The target is an HTH luxR-type domain-containing protein.

Target sequence: MSMYSLLSDPVGLEGKLKALQAIDGELPAVVIVMNVEKDFVEYMSPRGLEQLNISLDALKAMGHGYYDTYFNPHDVADYLPKITAMLGSPIDKEVIVTFFQQVRLSPERDWVWHLGTTRVFMRNDAGIPTHVITCAVPIDPLHHVTSKVNRLLEENNFLRRNQHIFASLTKREKEILRLMALGLSASEIAEEVHISEKTAVTHRRNIKSKIGAQSGYDLTSFAQAFDLI

Starting minibinder sequence: MRRRRRRDREERLHELAELLARFRLAIIEGREPSPRDQRELARFARLSPGNPAAQRVVDGIESGDPDKVNPFAIRKAVLSFVR

Folding the sequences together gives this model.
């Protein structure tokens, strides 16, 4: 008996989808089955199809356009790597990936945060994933503000507020800021960039004042946000 | 801890998918990716000849066509290096 025959699913895709269809109306989530081998939506809960105002056949025909149509492109960098890593993992470990993404039911509607959980649903005889299943639920921002949502909002606001400050820093000031963020003392900075310690202290003070930094964490955060470290 | 081969591979897949997703977003927003990301893309592009899924994504990035760098294309390109 080969390892691959142990991984075969005797029910098959059609049988699994039939079972899903039988209970979907009672599930408190929109269920999506993606064909990751051929790049289309294999199944979506009827409630999800109704929300998107689309037939399953039309949704299947969109192929990769599904993600471009309904999902915020700013979120792709957050969830796609997790799903891709899951799909590239060996078959000997179940992995469930959780992610947040913004969904817009039509171009006229607002973005709504959703929590998605995804795992491999089917593998071929070679053990390669062919389908993934995702359960998606909308998130009430007042009850489910997560560290990830907060971090994304704070990061965007931070960059926007500080863009002119960063642009105002000279090459010398950016280099000194980098060294400050790495934890160098004024004397170590002075040695590194070949200036007096008095000048380094002055630069440090002026840089801290310009960026409004009150702590080493603030310095590190600023330097990281603008790719100095 | 040194060679958690499964974990190291997952990290590489994750990093590459994240890189390509950042390039797609830059295309959509009409902005230039960071110099670091440009260097990493150049490295990825050197590994892409003879790999149609990867080459399609590289071509899409170079042409500024987000449809060729869609999430499915990124996933397919990244996984082509482990399968």
């Amino acid at each position: 008996m080969s390892m691959y025959s142990l991984l075969s699913d005797p029910v098959g895709l059609e049988g699994k989808l039939k079972a899903l269809q039988a209970i979907d109306g009672e599930l408190p989530a929109v269920v999506i089955v993606m064909n990751v081998e051929k790049d289309f939506v294999e199944y979506m809960s009827p409630r999800g199809l109704e929300q998107l105002n689309i037939s399953l056949d039309a949704l299947k025909a969109m192929g990769h356009g599904y993600y471009d149509t309904y999902f915020n492109p700013h979120d792709v960098a957050d969830y796609l790597p997790k799903i891709t890593a899951m799909l590239g993992s060996p078959i000997d470990k179940e992995v469930i990936v959780t992610f947040f993404q913004q969904v817009r039911l039509s171009p006229e509607r607002d973005w709504v945060w959703h929590l998605g959980t995804t795992r491999v649903f089917m593998r071929n005889d070679a053990g390669i994933p062919t389908h993934v299943i995702t359960c998606a639920v909308p998130i009430d921002p007042l009850h489910h503000v997560t560290s990830k949502v907060n971090r994304l909002l704070e990061e965007n606001n931070f960059l926007r507020r500080n863009q002119h400050i960063f642009a105002s820093l000279t090459k010398r000031e950016k280099e000194i800021l980098r060294l400050m963020a790495l934890g160098l003392s004024a004397s170590e900075i002075a040695e590194e960039v070949h200036i007096s310690e008095k000048t380094a202290v002055t630069h440090r003070r002026n840089i801290k004042s310009k960026i409004g930094a009150q702590s080493g964490y603030d310095l590190t955060s600023f330097a990281q946000a603008f790719d100095l470290i | 801890m040194r060679r958690r081969r499964r974990r190291d591979r997952e990290e590489r897949l994750h990093e590459l998918a994240e890189l390509l997703a950042r390039f797609r977003l830059a295309i959509i927003e009409g902005r230039e990716p960071s110099p670091r990301d440009q260097r990493e893309l150049a490295r990825f592009a050197r590994l892409s000849p003879g790999n149609p899924a990867a080459q399609r994504v590289v071509d899409g990035i170079e042409s500024g066509d987000p449809d060729k760098v869609n999430p499915f294309a990124i996933r397919k390109a990244v996984l082509s290096f482990v399968r």

Every structure and binding outcome described here is a computer prediction, not a measurement.

The first design carries the binder mutation D67S, and predicted binding is far weaker than for the starting sequence. D67 lies in a loop near the target's D68. Removing one of two neighboring negative charges would ordinarily relieve repulsion, yet the serine variant cannot be placed reliably on the target. The contacts do not explain this loss, and the starting sequence remains the incumbent, the best design so far.

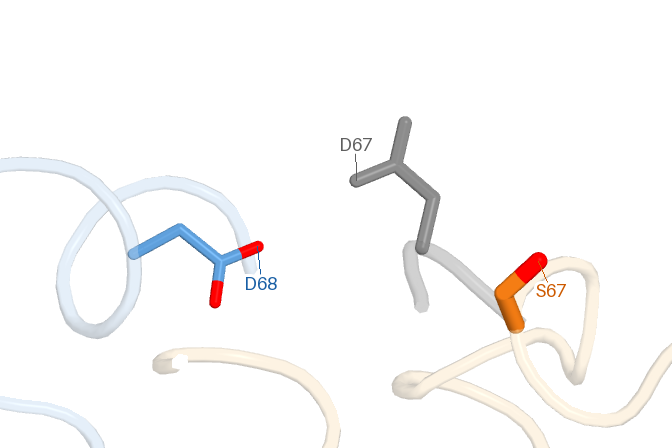
D67S laid onto the earlier design's pose, with the old side chain in gray, the new one in orange and target D68 in blue. Only one of the repeated predictions is pictured each time, with dashes for its possible hydrogen bonds; the text goes by what most predictions agree on, which may be fewer bonds.

A17S, in the binder's first helix, is expected to reduce affinity. The alanine's methyl group rests against target P81 and T84, whereas with serine the binding arrangement becomes uncertain. A plausible reading is that a hydroxyl in this snug spot gives up water without finding a good partner. Alanine stays.

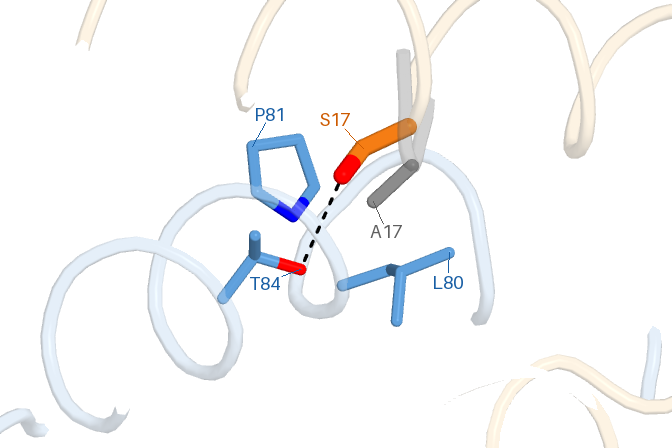
A17S beside target L80, P81 and T84.

With R6L, the complex is predicted to be strongly destabilized. The binder's R6 sits in a loop and leans on target P90. Leucine might seem a natural match for a proline ring, but no dependable bound structure emerges, so the cause is unclear. The mutation is dropped.

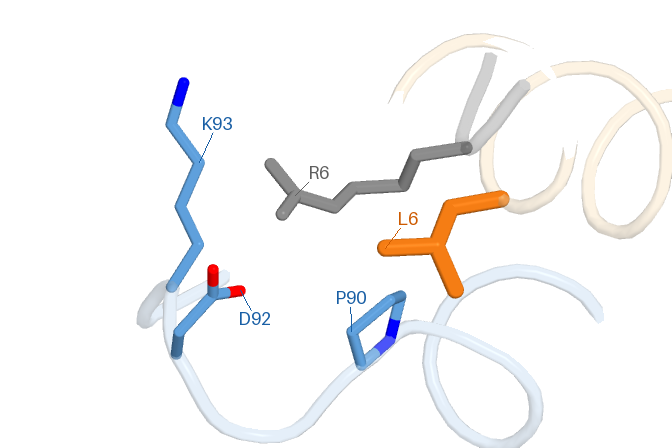
R6L superimposed on the earlier design's pose, near target P90, D92 and K93.

Next comes E18Q, for which predicted binding is much weaker. In the incumbent, this first-helix glutamate lies against target P81; the variant has no well-defined position on the target. Glutamine keeps roughly the same shape without the charge, which suggests that the charge matters, although E18 shows no salt bridge to the target. The incumbent stands.

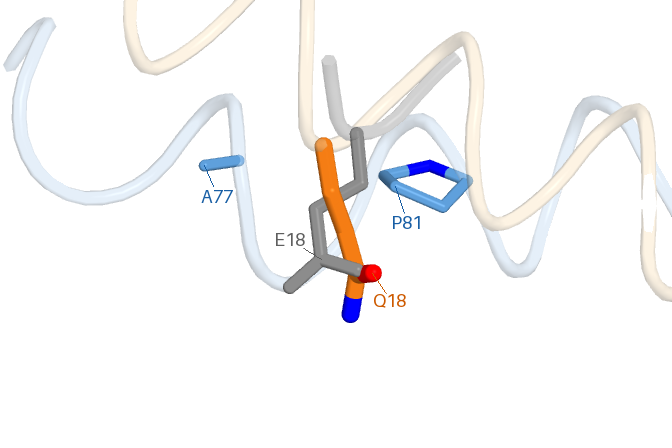
E18Q overlaid on the earlier design's pose, with target A77 and P81.

E10A is expected to enhance affinity greatly. The glutamate, also in the binder's first helix, only grazes target A85 and S89, and the alanine just brushes A85. Such faint contacts do not account for the gain. Alanine may help by favoring the helix, or by removing an unpaired charge from the edge of the interface. This design becomes the incumbent, and E10A is carried forward.

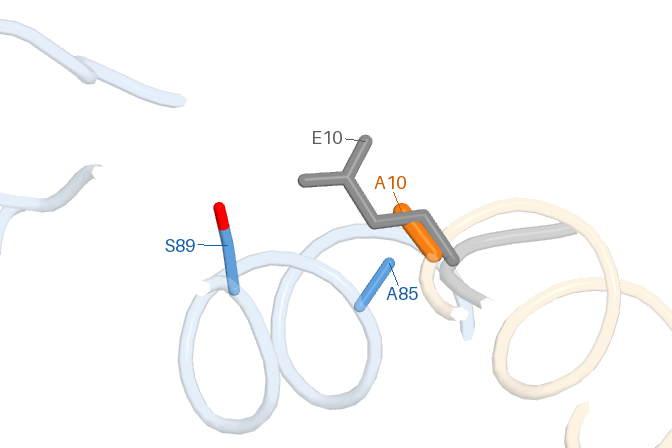
E10A next to target A85 and S89.

Adding A17L+R24M is predicted to destabilize the complex severely. Both positions are in the binder's first helix, where A17 fits against target P81 and T84 and R24 forms a salt bridge with target D68. The double mutant yields no trustworthy placement. Leucine may be too bulky for the alanine's space, and methionine cannot keep the charge pair, but this design cannot separate the two effects. Neither mutation is kept.

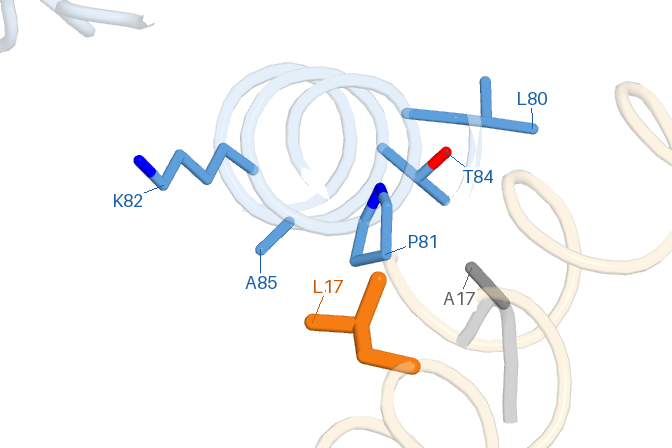
A17L on the earlier design's pose, among target L80, P81, K82, T84 and A85.

The design with N70F has far weaker predicted binding than the incumbent. The binder's N70 sits in the loop just before the fourth helix and touches target H64. With phenylalanine, it is no longer clear how the binder docks. A large ring may crowd this spot, or the loop may depend on asparagine, which often caps the start of a helix. N70 is retained.

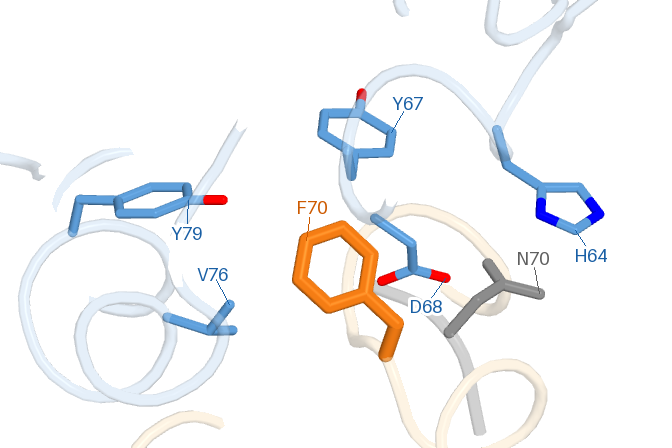
N70F laid onto the earlier design's pose, with target H64, Y67, D68, V76 and Y79.

R24Y is expected to reduce affinity sharply. It removes the first-helix arginine that pairs with target D68, and the resulting model is too uncertain to assign contacts to the tyrosine. Both designs that put a neutral residue here fare badly, and this one isolates the position, so a positive charge facing the target's aspartate probably matters. The incumbent is unchanged.

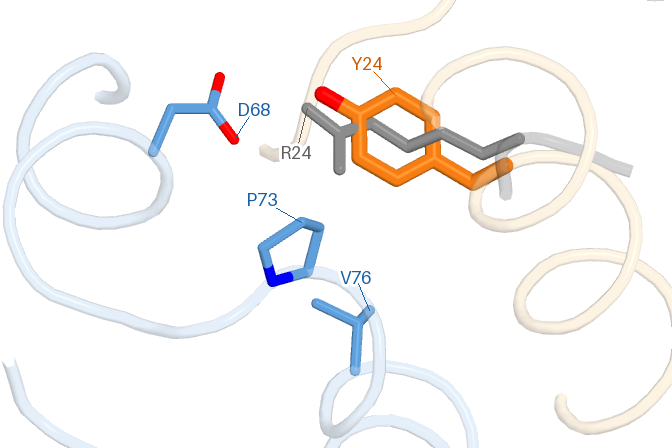
R24Y superimposed on the earlier design's pose, near target D68, P73 and V76.

When H14R is introduced, predicted binding is much weaker. The histidine in the binder's first helix contacts target P81 and K82, while arginine keeps P81 and trades K82 for A85. A bulky, positively charged group may sit poorly near the target's lysine, though this modest shift in contacts does not establish a cause. Histidine is kept.

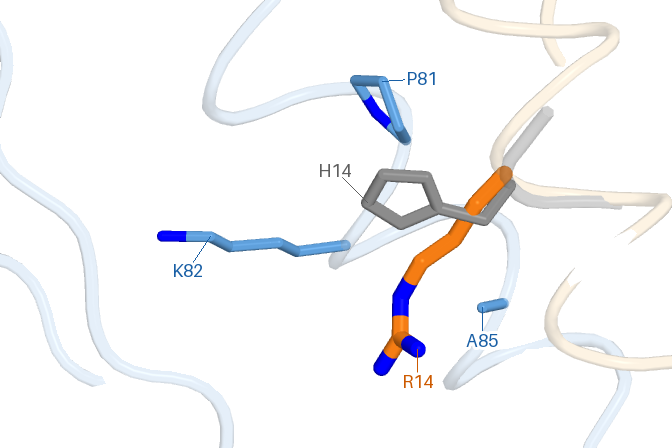
H14R alongside target P81, K82 and A85.

The pair R9I+R75I is predicted to destabilize the complex markedly. In the binder's first helix, R9 donates a hydrogen bond to the backbone of target G88. In its fourth helix, R75 does the same to target V36 and lies against V36, T84 and L87. Isoleucine side chains can make neither bond, and the variant finds no convincing binding mode. The lost bonds or the branched shape, at either position, could be responsible. Both mutations are discarded.

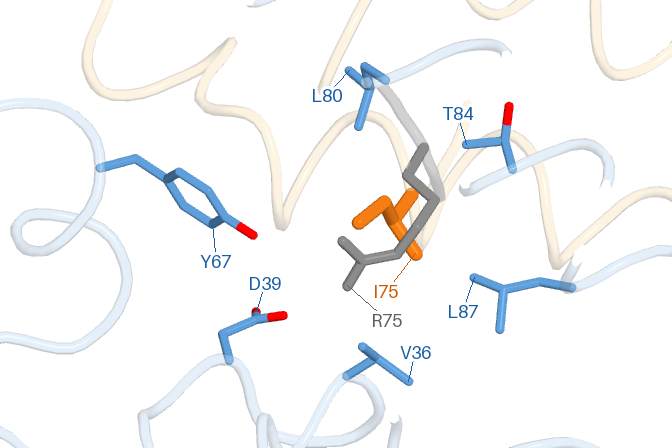
R75I with target V36, D39, Y67, L80, T84 and L87.

The pair A21M+R75M is expected to enhance affinity substantially. In the binder's first helix, M21 keeps alanine's contacts with target V76 and A77 and also reaches L80. In the fourth helix, M75 gives up arginine's backbone hydrogen bond and its contacts with target V36, T84 and L87, settling on L80 as well. Elsewhere, binder L25 gains target A77, and binder F72 gains target M34 and H64.

Two flexible, nonpolar side chains now meet the same target leucine, which plausibly makes a tighter hydrophobic patch, although neither mutation can be credited alone. The hydrogen bond from binder R75 is evidently dispensable in this setting. Both methionines join E10A in the new incumbent.

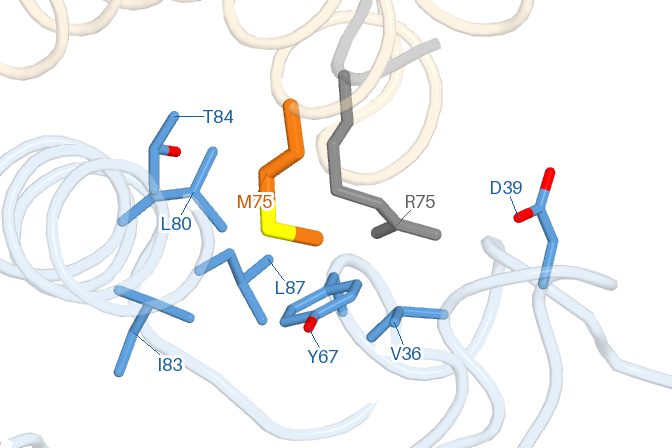
R75M among target V36, D39, Y67, L80, I83, T84 and L87.

H14K leaves predicted binding about the same. The lysine, in the binder's first helix, still touches target P81 but loses histidine's contact with K82. This cautions against blaming the H14R result on positive charge or that lost contact alone. Arginine's shape may be the difference, or the present incumbent may simply be more forgiving. H14K is not adopted.

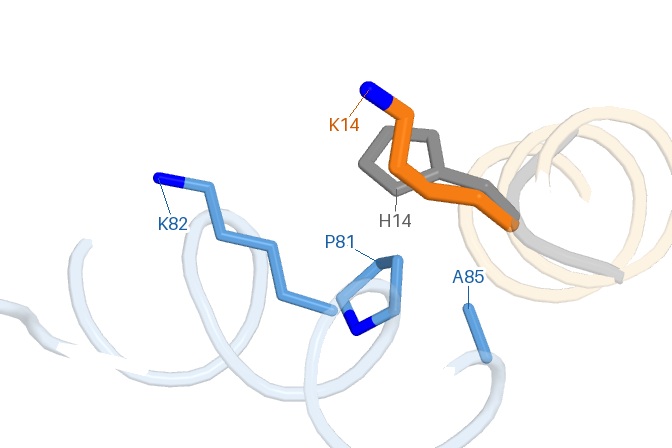
H14K beside target P81, K82 and A85.

For F72Y, the prediction is a strongly destabilized complex. The phenylalanine in the binder's fourth helix nestles among target M34, V36, D39, H64 and Y67. Tyrosine keeps all these neighbors and adds a hydrogen bond to the backbone of target F40, so the contacts alone do not explain the loss. Stripping water from the hydroxyl, or shifting the ring to fit it, may cost more than the new bond returns. Phenylalanine stays.

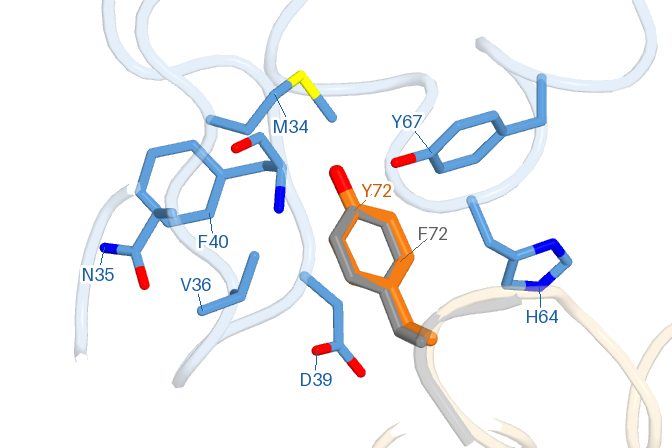
F72Y surrounded by target M34, N35, V36, D39, F40, H64 and Y67.

R6D+I61V is expected to have little effect on affinity. In this incumbent, the binder's loop residue R6 has no lasting contact with the target, while aspartate there touches target P90. Binder position 61, in the third helix, makes no consistent contact as either isoleucine or valine. Despite the earlier R6L result, arginine at position 6 seems unnecessary in this background. Neither mutation is carried forward.

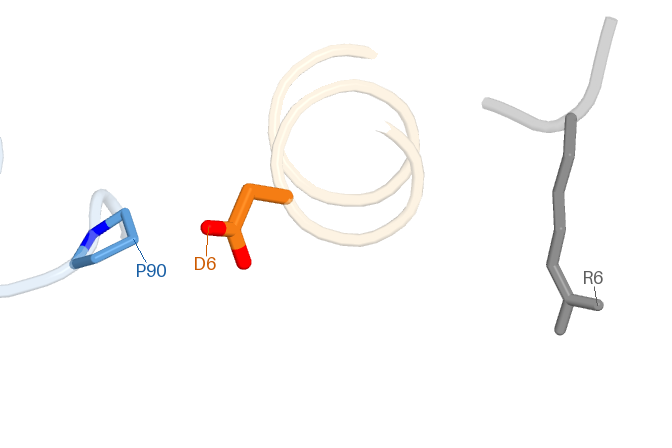
R6D near target P90, with the old binder laid onto the new pose.

With K76R, predicted binding is essentially unchanged. The lysine in the binder's fourth helix forms a salt bridge with target D39 and a hydrogen bond to the backbone of target E37. Arginine preserves both and adds a bond to the backbone of target V36. The shared positive charge probably does the useful work, with the extra bond bringing no clear benefit. The incumbent holds.

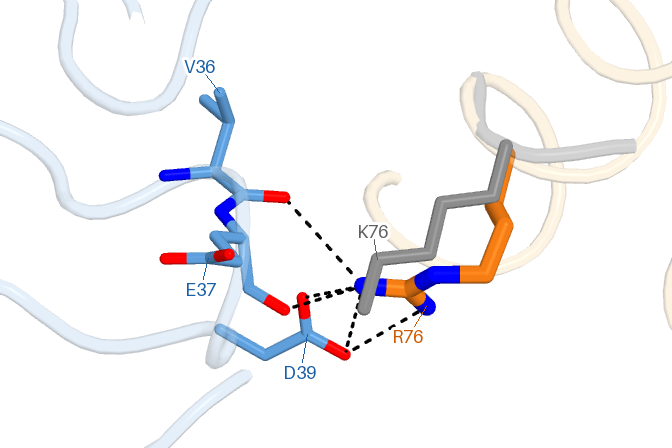
K76R facing target V36, E37 and D39.

The best design overall is therefore E10A+A21M+R75M. Its interface is modelled with confidence, and its predicted binding is far stronger than that of the starting minibinder.

Final sequence: MRRRRRRDRAERLHELAELLMRFRLAIIEGREPSPRDQRELARFARLSPGNPAAQRVVDGIESGDPDKVNPFAIMKAVLSFVR

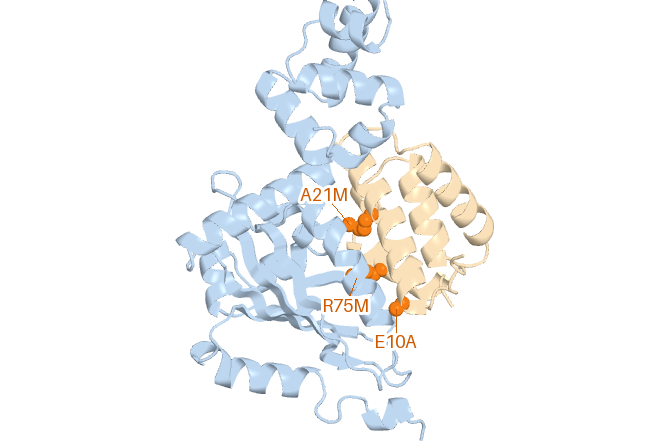
The whole final complex, with the target in pale blue, the binder in pale orange and the side chains that differ from the start as orange spheres.

For this target, the predictions favor a binder whose first and fourth helices cover the target's helical stretch from P73 to G88 with largely nonpolar side chains. Target L80 is central, meeting binder M21, P71, I74 and M75, with the two methionines supported as a pair. Binder L13, L25, V78 and L79 extend that surface, though they are untested by mutation. Alanine is preferred at binder positions 10 and 17, and phenylalanine at 72, against target M34, V36 and Y67.

Around this core, the predictions favor positive side chains opposite the target's aspartates: binder R24 for target D68, and lysine or arginine at binder position 76 for target D39. They also favor keeping the binder's E18, D67 and N70, for less certain reasons, and histidine or lysine at position 14. Binder R9, bonded to the backbone of target G88, is prudent to keep, although its role is never isolated.

The binder changes to avoid are a hydroxyl at 17 or 72, an aromatic ring at 24 or 70, arginine at 14 and possibly extra bulk at 17. Leucine at 6 is also disfavored, at least in the starting sequence. An added hydrogen bond or a removed like-charge pair is not by itself enough to strengthen predicted binding.